# Changes to an antibody Fv against a DUF6894 protein

The target is a DUF6894 domain-containing protein from Sphingomonadales: MPHFHFHVSNGTGETRDEEGVDLPDLDAAHARALSGIRSILREELGRGVLDFGGMIRITDPQGRLVREVPFDSAVEVRRSGRPR

The starting Fv, numbered sequentially along each chain, is: VH: QVQLVQSGAEVKKPGASVKVSCKASGYTFRYYEINWMRQAPGQGLEWMGWIKLKNGDTTYADKFQGRVTFTLDTSISTAYMELSRLRSDDTAVYYCARSYYTFRILDYWGQGTLVTVSS VL: DVVMTQSPLSLPVTLGQPASISCRSSQSLLNKNGATYLHWYLQKPGQSPQLLIYLVSMRASGVPDRFSGSGSGTDFTLKISRVEAEDVGVYYCMQSIQTPFTFGQGTKLEIK

All structures and binding effects here are computed by a model, not measured.

## VH Y100→F

Is any binding penalty predicted from VH Y100→F?

Yes, a large one. In the starting design, this CDR-H3 tyrosine rests against target H30 and R67 and hydrogen-bonds to the backbone of target E68. With phenylalanine, the Fv cannot be placed reliably on the target. Only the hydroxyl is missing, which suggests that it helps anchor the loop. The starting design remains the template, the best design so far.

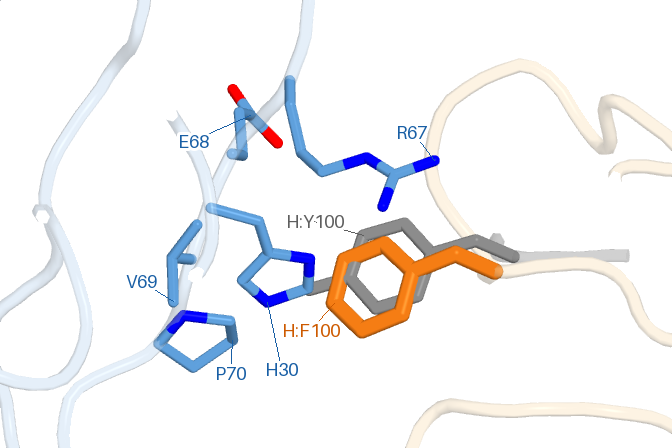
VH Y100→F beside target H30 and R67 to P70, with the old side chain gray, the new one orange and target residues blue. Here and below, any dashes link polar atoms that lie close in one sampled model; some don't hold up in repeat predictions, and the text doesn't count them.

## VL S61→D

Is the VL S61→D variant expected to bind more tightly or more loosely than the template?

Far more loosely, the model predicts. The CDR-L2 serine touches target D25 and hydrogen-bonds to it, whereas the variant has no dependable binding position. Aspartate brings a negative charge toward target D25 and D27, so repulsion is a likely cause. The template is unchanged.

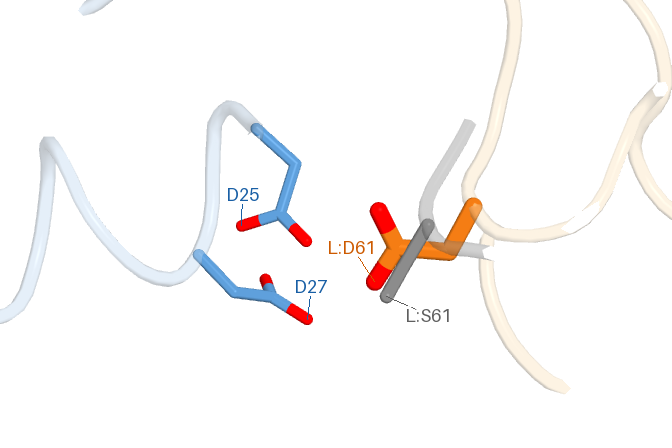
VL S61→D near target D25 and D27.

## VH Y100→V

Would VH Y100→V strengthen the Fv's modelled grip?

No, the predicted grip weakens greatly, and tyrosine stays. The model again finds no convincing arrangement. Short, branched valine probably cannot span target H30 and R67, and its side chain has no hydrogen bond to offer the backbone of target E68.

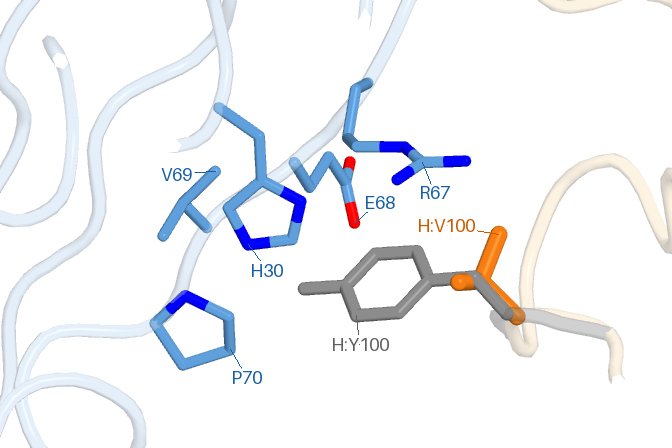
VH Y100→V, laid onto the template's pose, with target H30 and R67 to P70.

## VL M58→Y

What does VL M58→Y do to predicted recognition of the target?

Predicted recognition improves greatly. Methionine at this CDR-L2 position makes no lasting contact. Tyrosine hydrogen-bonds to D60 in a target loop and lies against both that residue and target V66. A rigid ring with a polar tip seems well suited to a patch where a carboxylate adjoins a hydrophobic side chain. This variant becomes the template.

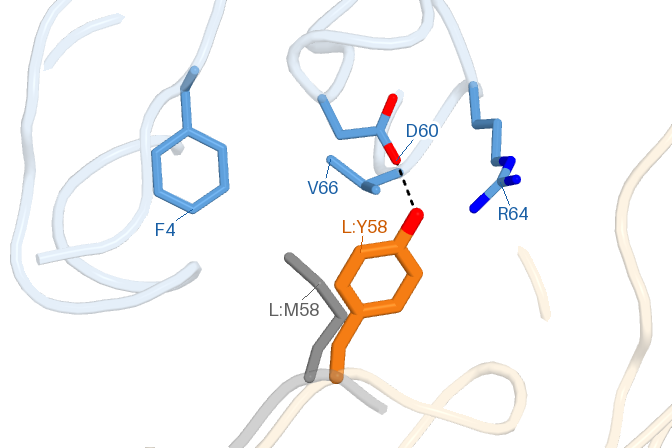
VL M58→Y with target F4, D60, R64 and V66.

## VH Y31→V

Is the VH Y31→V variant predicted to bind less or more avidly than the template?

Much less avidly in the model, so the change is dropped. The CDR-H1 tyrosine covers target P70, D72 and S73 and hydrogen-bonds to that aspartate. Valine keeps the proline and serine contacts but loses target D72, plausibly for lack of reach. Elsewhere, VL Y58 leaves target V66 and VH D107 moves away from the like-charged target D27, suggesting a wider shift.

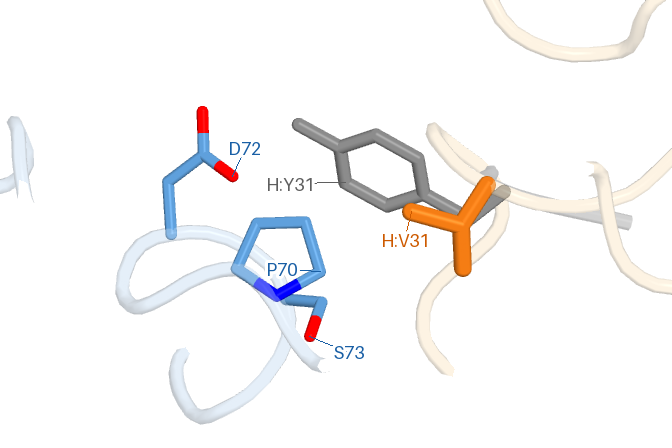
VH Y31→V with target P70, D72 and S73.

## VH Y100→D

Does VH Y100→D carry any computed binding penalty?

Yes, a heavy one, and the template stands. No trustworthy complex emerges. Aspartate might seem a partner for target R67, but it lacks the ring that lies against that arginine and target H30. Together with phenylalanine and valine, it suggests that the site needs tyrosine's hydroxyl at tyrosine's reach.

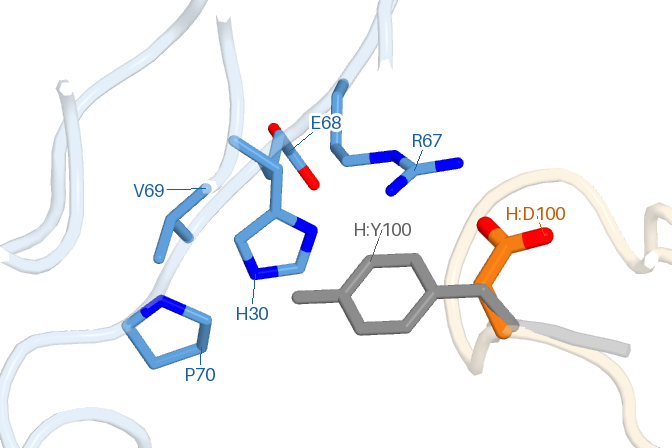
VH Y100→D with target H30 and R67 to P70.

## VL Y54→I

Does the model have VL Y54→I binding more tightly or more loosely than the template?

Predicted binding is far looser, so this framework tyrosine is kept. Both side chains touch L26 in a target helix, and the variant even adds a contact between VL L55 and target V66. The contacts do not explain the loss.

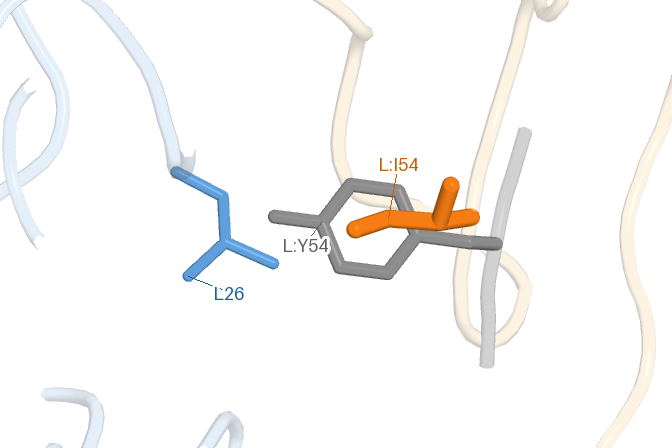
VL Y54→I beside target L26.

## VH F103→Y

Would VH F103→Y firm up the predicted hold on the target?

No, the modelled hold weakens, and phenylalanine stays. Either ring at this CDR-H3 position sits against target L65 and V66. Tyrosine adds a hydrogen bond to the backbone of target L65, but VL Y58 loses its contact with target V66. That loss, or the cost of stripping water from the hydroxyl, may outweigh the new bond.

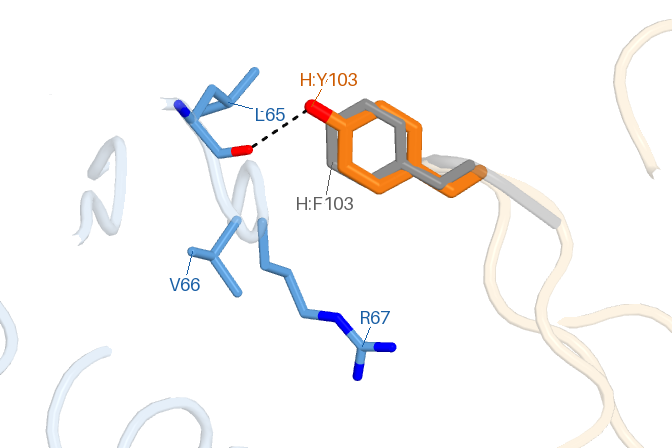
VH F103→Y with target L65, V66 and R67.

## VH Y31→I

How is VH Y31→I expected to affect recognition?

Computed recognition suffers badly, and the change is set aside. Isoleucine gives up tyrosine's contacts with target P70, D72 and S73 and meets target H30 instead. VL Y58 also parts from target V66, and VL S61 from target D25. Such scattered losses suggest that the whole Fv sits differently.

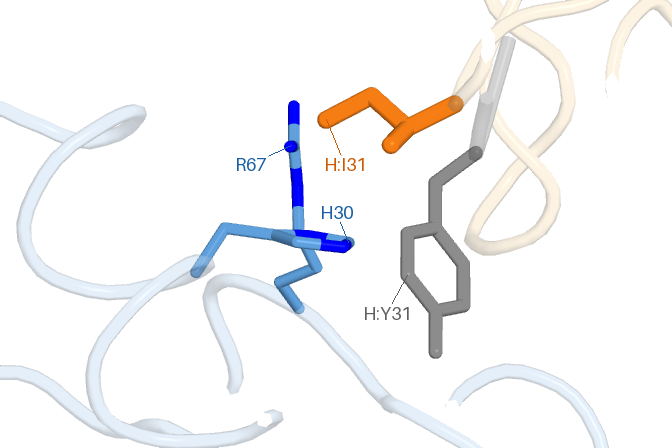
VH Y31→I with target H30 and R67, the template laid onto the variant's pose.

## VH Y31→F

Should we expect the VH Y31→F variant to bind less or more avidly than the template?

Far less avidly, by prediction. Phenylalanine still touches target D72 and S73, but the hydrogen bond to the aspartate and the contact with target P70 are gone. Valine and isoleucine lose that same bond, so the hydroxyl is probably central here. Tyrosine remains.

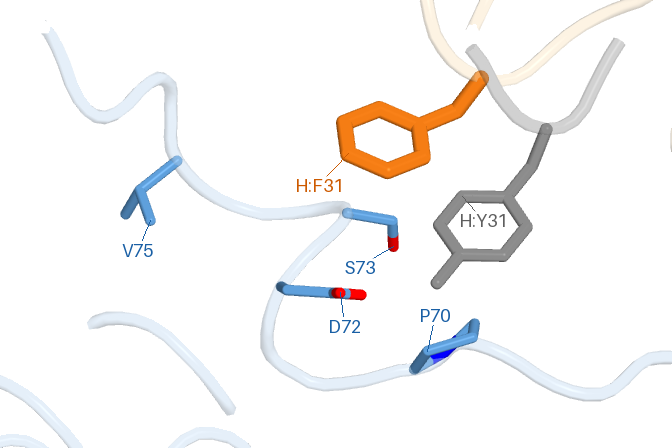
VH Y31→F with target P70, D72, S73 and V75.

## VH Y27→H

Is there any predicted cost to binding from VH Y27→H?

Essentially none, and no bonus either. Neither tyrosine nor histidine at this CDR-H1 position touches the target consistently, which probably explains the tolerance. Belonging to a CDR does not by itself put a residue in the interface. The template keeps its tyrosine.

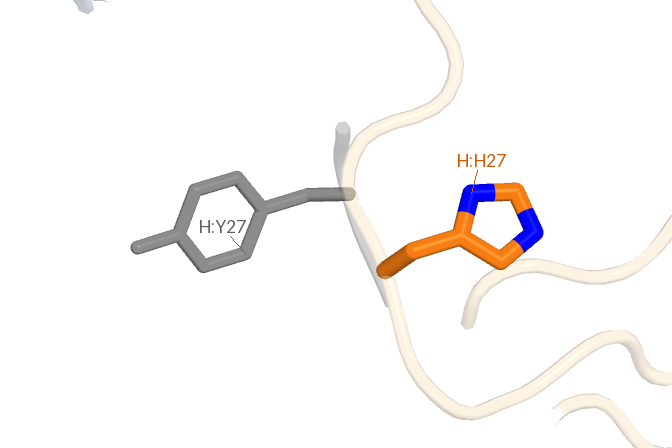
VH Y27→H, the template laid onto the variant's pose, with no target residue near enough to draw.

## VH Y101→N

Is modelled binding tighter or looser with VH Y101→N?

Much looser than the template's, according to the prediction. This CDR-H3 tyrosine hydrogen-bonds to E68 and leans on P70, both in a target strand. With asparagine, the Fv's placement becomes uncertain. An amide can form hydrogen bonds, but this one is presumably too short and offers the proline no ring. The change is discarded.

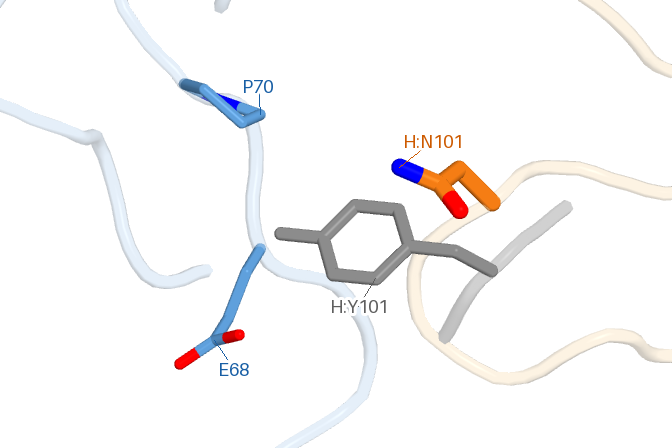
VH Y101→N with target E68 and P70.

## VL A35→Q

Would VL A35→Q strengthen the computed grip?

Yes, it strengthens predicted binding. Alanine at this CDR-L1 position has no persistent contact, while glutamine hydrogen-bonds to the backbone of L65 in a target loop. The longer polar side chain apparently bridges a gap that a methyl group cannot. The change joins VL Y58 in the template.

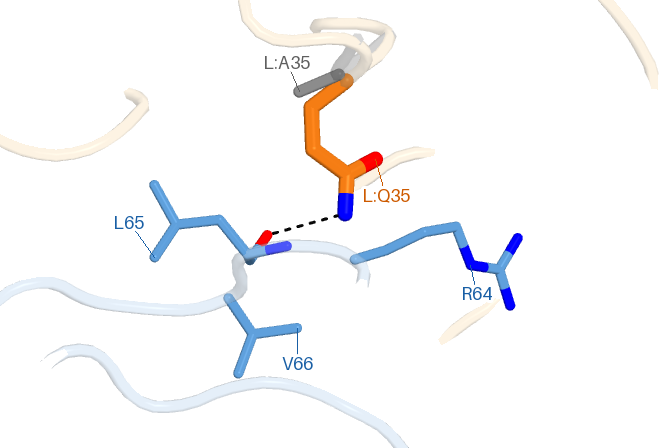
VL A35→Q with target R64, L65 and V66.

## VL S61→R

What effect does VL S61→R have on modelled recognition?

Recognition is predicted to improve. Arginine gives up serine's hydrogen bond to target D25 but stays against that residue and forms a salt bridge with target D27. Since aspartate here has the opposite effect, charge complementarity with this acidic patch is a reasonable explanation. Arginine is carried into the template.

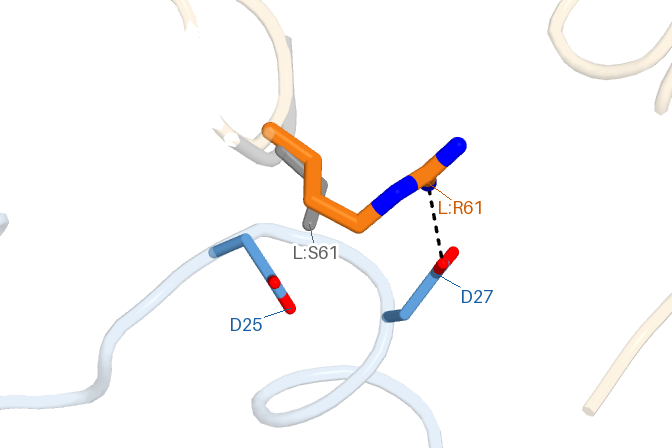
VL S61→R with target D25 and D27.

## VH T102→D

Does the VH T102→D variant bind less or more avidly than the template in the model?

Much less avidly, as computed, so threonine stays. In CDR-H3 it nestles against target R67 and hydrogen-bonds to the backbone of target E68. Aspartate leaves the model without a credible complex. Despite the nearby arginine, a carboxylate may be hard to accommodate against the strand's backbone and close to acidic target E68.

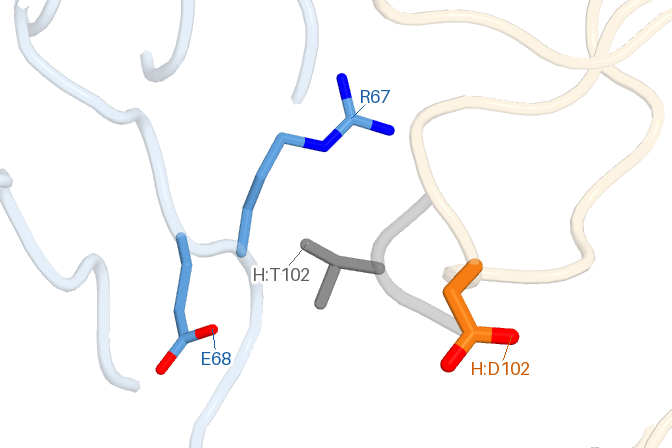
VH T102→D with target R67 and E68.

## VL Y58→M

Is any binding penalty expected from VL Y58→M?

Yes, a large predicted penalty. In the current template, tyrosine hydrogen-bonds to target D60 and R64 and presses against target D60 and V66. Restoring methionine leaves no well-defined binding arrangement, so VL Q35 and VL R61 evidently cannot compensate. Tyrosine is retained.

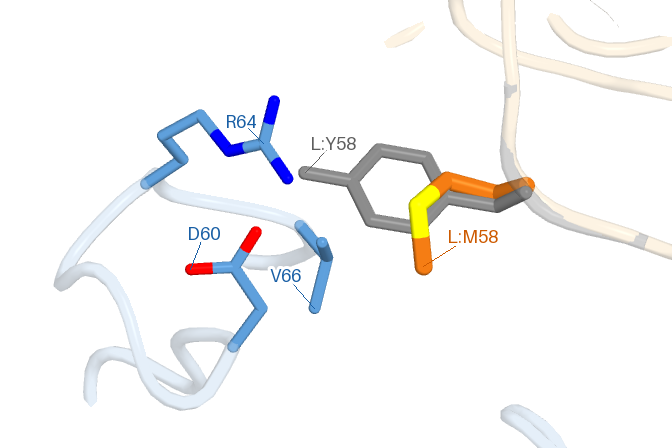
VL Y58→M, laid onto the template's pose, with target D60, R64 and V66.

## VH Y101→R

Is the VH Y101→R variant predicted to bind more tightly or more loosely than the template?

Far more loosely in the model, and the change is not kept. Arginine could in principle pair with target E68, but no salt bridge appears. Tyrosine's hydrogen bond to that glutamate is lost, and the new side chain only grazes target P70. An added contact between VH R30 and target S73 does not make up the difference. As with asparagine, losing the ring and its well-placed hydroxyl is the likely cause.

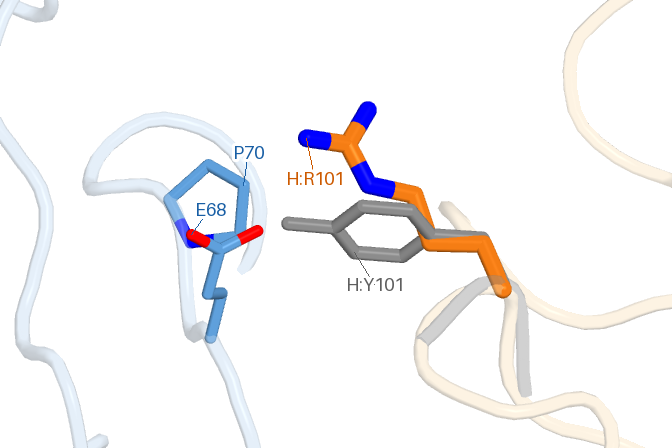
VH Y101→R with target E68 and P70.

## VL A35→Q + VL M58→Y + VL S61→R

The best design overall carries these three changes and is predicted to bind far better than the start, with a confidently modelled interface.

Its sequence is: VH: QVQLVQSGAEVKKPGASVKVSCKASGYTFRYYEINWMRQAPGQGLEWMGWIKLKNGDTTYADKFQGRVTFTLDTSISTAYMELSRLRSDDTAVYYCARSYYTFRILDYWGQGTLVTVSS VL: DVVMTQSPLSLPVTLGQPASISCRSSQSLLNKNGQTYLHWYLQKPGQSPQLLIYLVSYRARGVPDRFSGSGSGTDFTLKISRVEAEDVGVYYCMQSIQTPFTFGQGTKLEIK

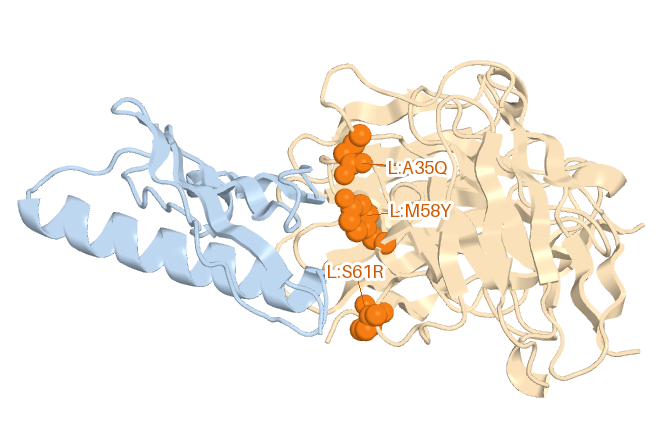
The whole final complex, with the target pale blue, the Fv pale orange and side chains that differ from the start as orange spheres.

What does this target want from a binder?

The predictions favor a CDR-H3 that meets the target strand from V66 to P70 with rings and uncharged hydrogen-bonding groups. VH Y100 and VH T102 bond to the backbone of target E68, while VH Y101 engages target E68 and P70. VH F103 covers hydrophobic target L65 and V66 and does better without a hydroxyl. Around this core, tyrosine is preferred at VH 31, where it bonds to target D72, and at VL 54, against target L26.

The predicted gains all come from VL side chains that reach new partners. They favor tyrosine at VL 58 for target D60, R64 and V66, glutamine at VL 35 for the backbone of target L65, and positively charged arginine at VL 61 beside target D25 and D27.

The predictions argue against swapping the interface tyrosines for smaller or more flexible residues, removing the hydroxyl from VH Y31 or VH Y100, and placing aspartate at VH 100, VH 102 or VL 61. A nearby opposite charge or an extra hydrogen bond is not enough to justify a change that disturbs existing contacts.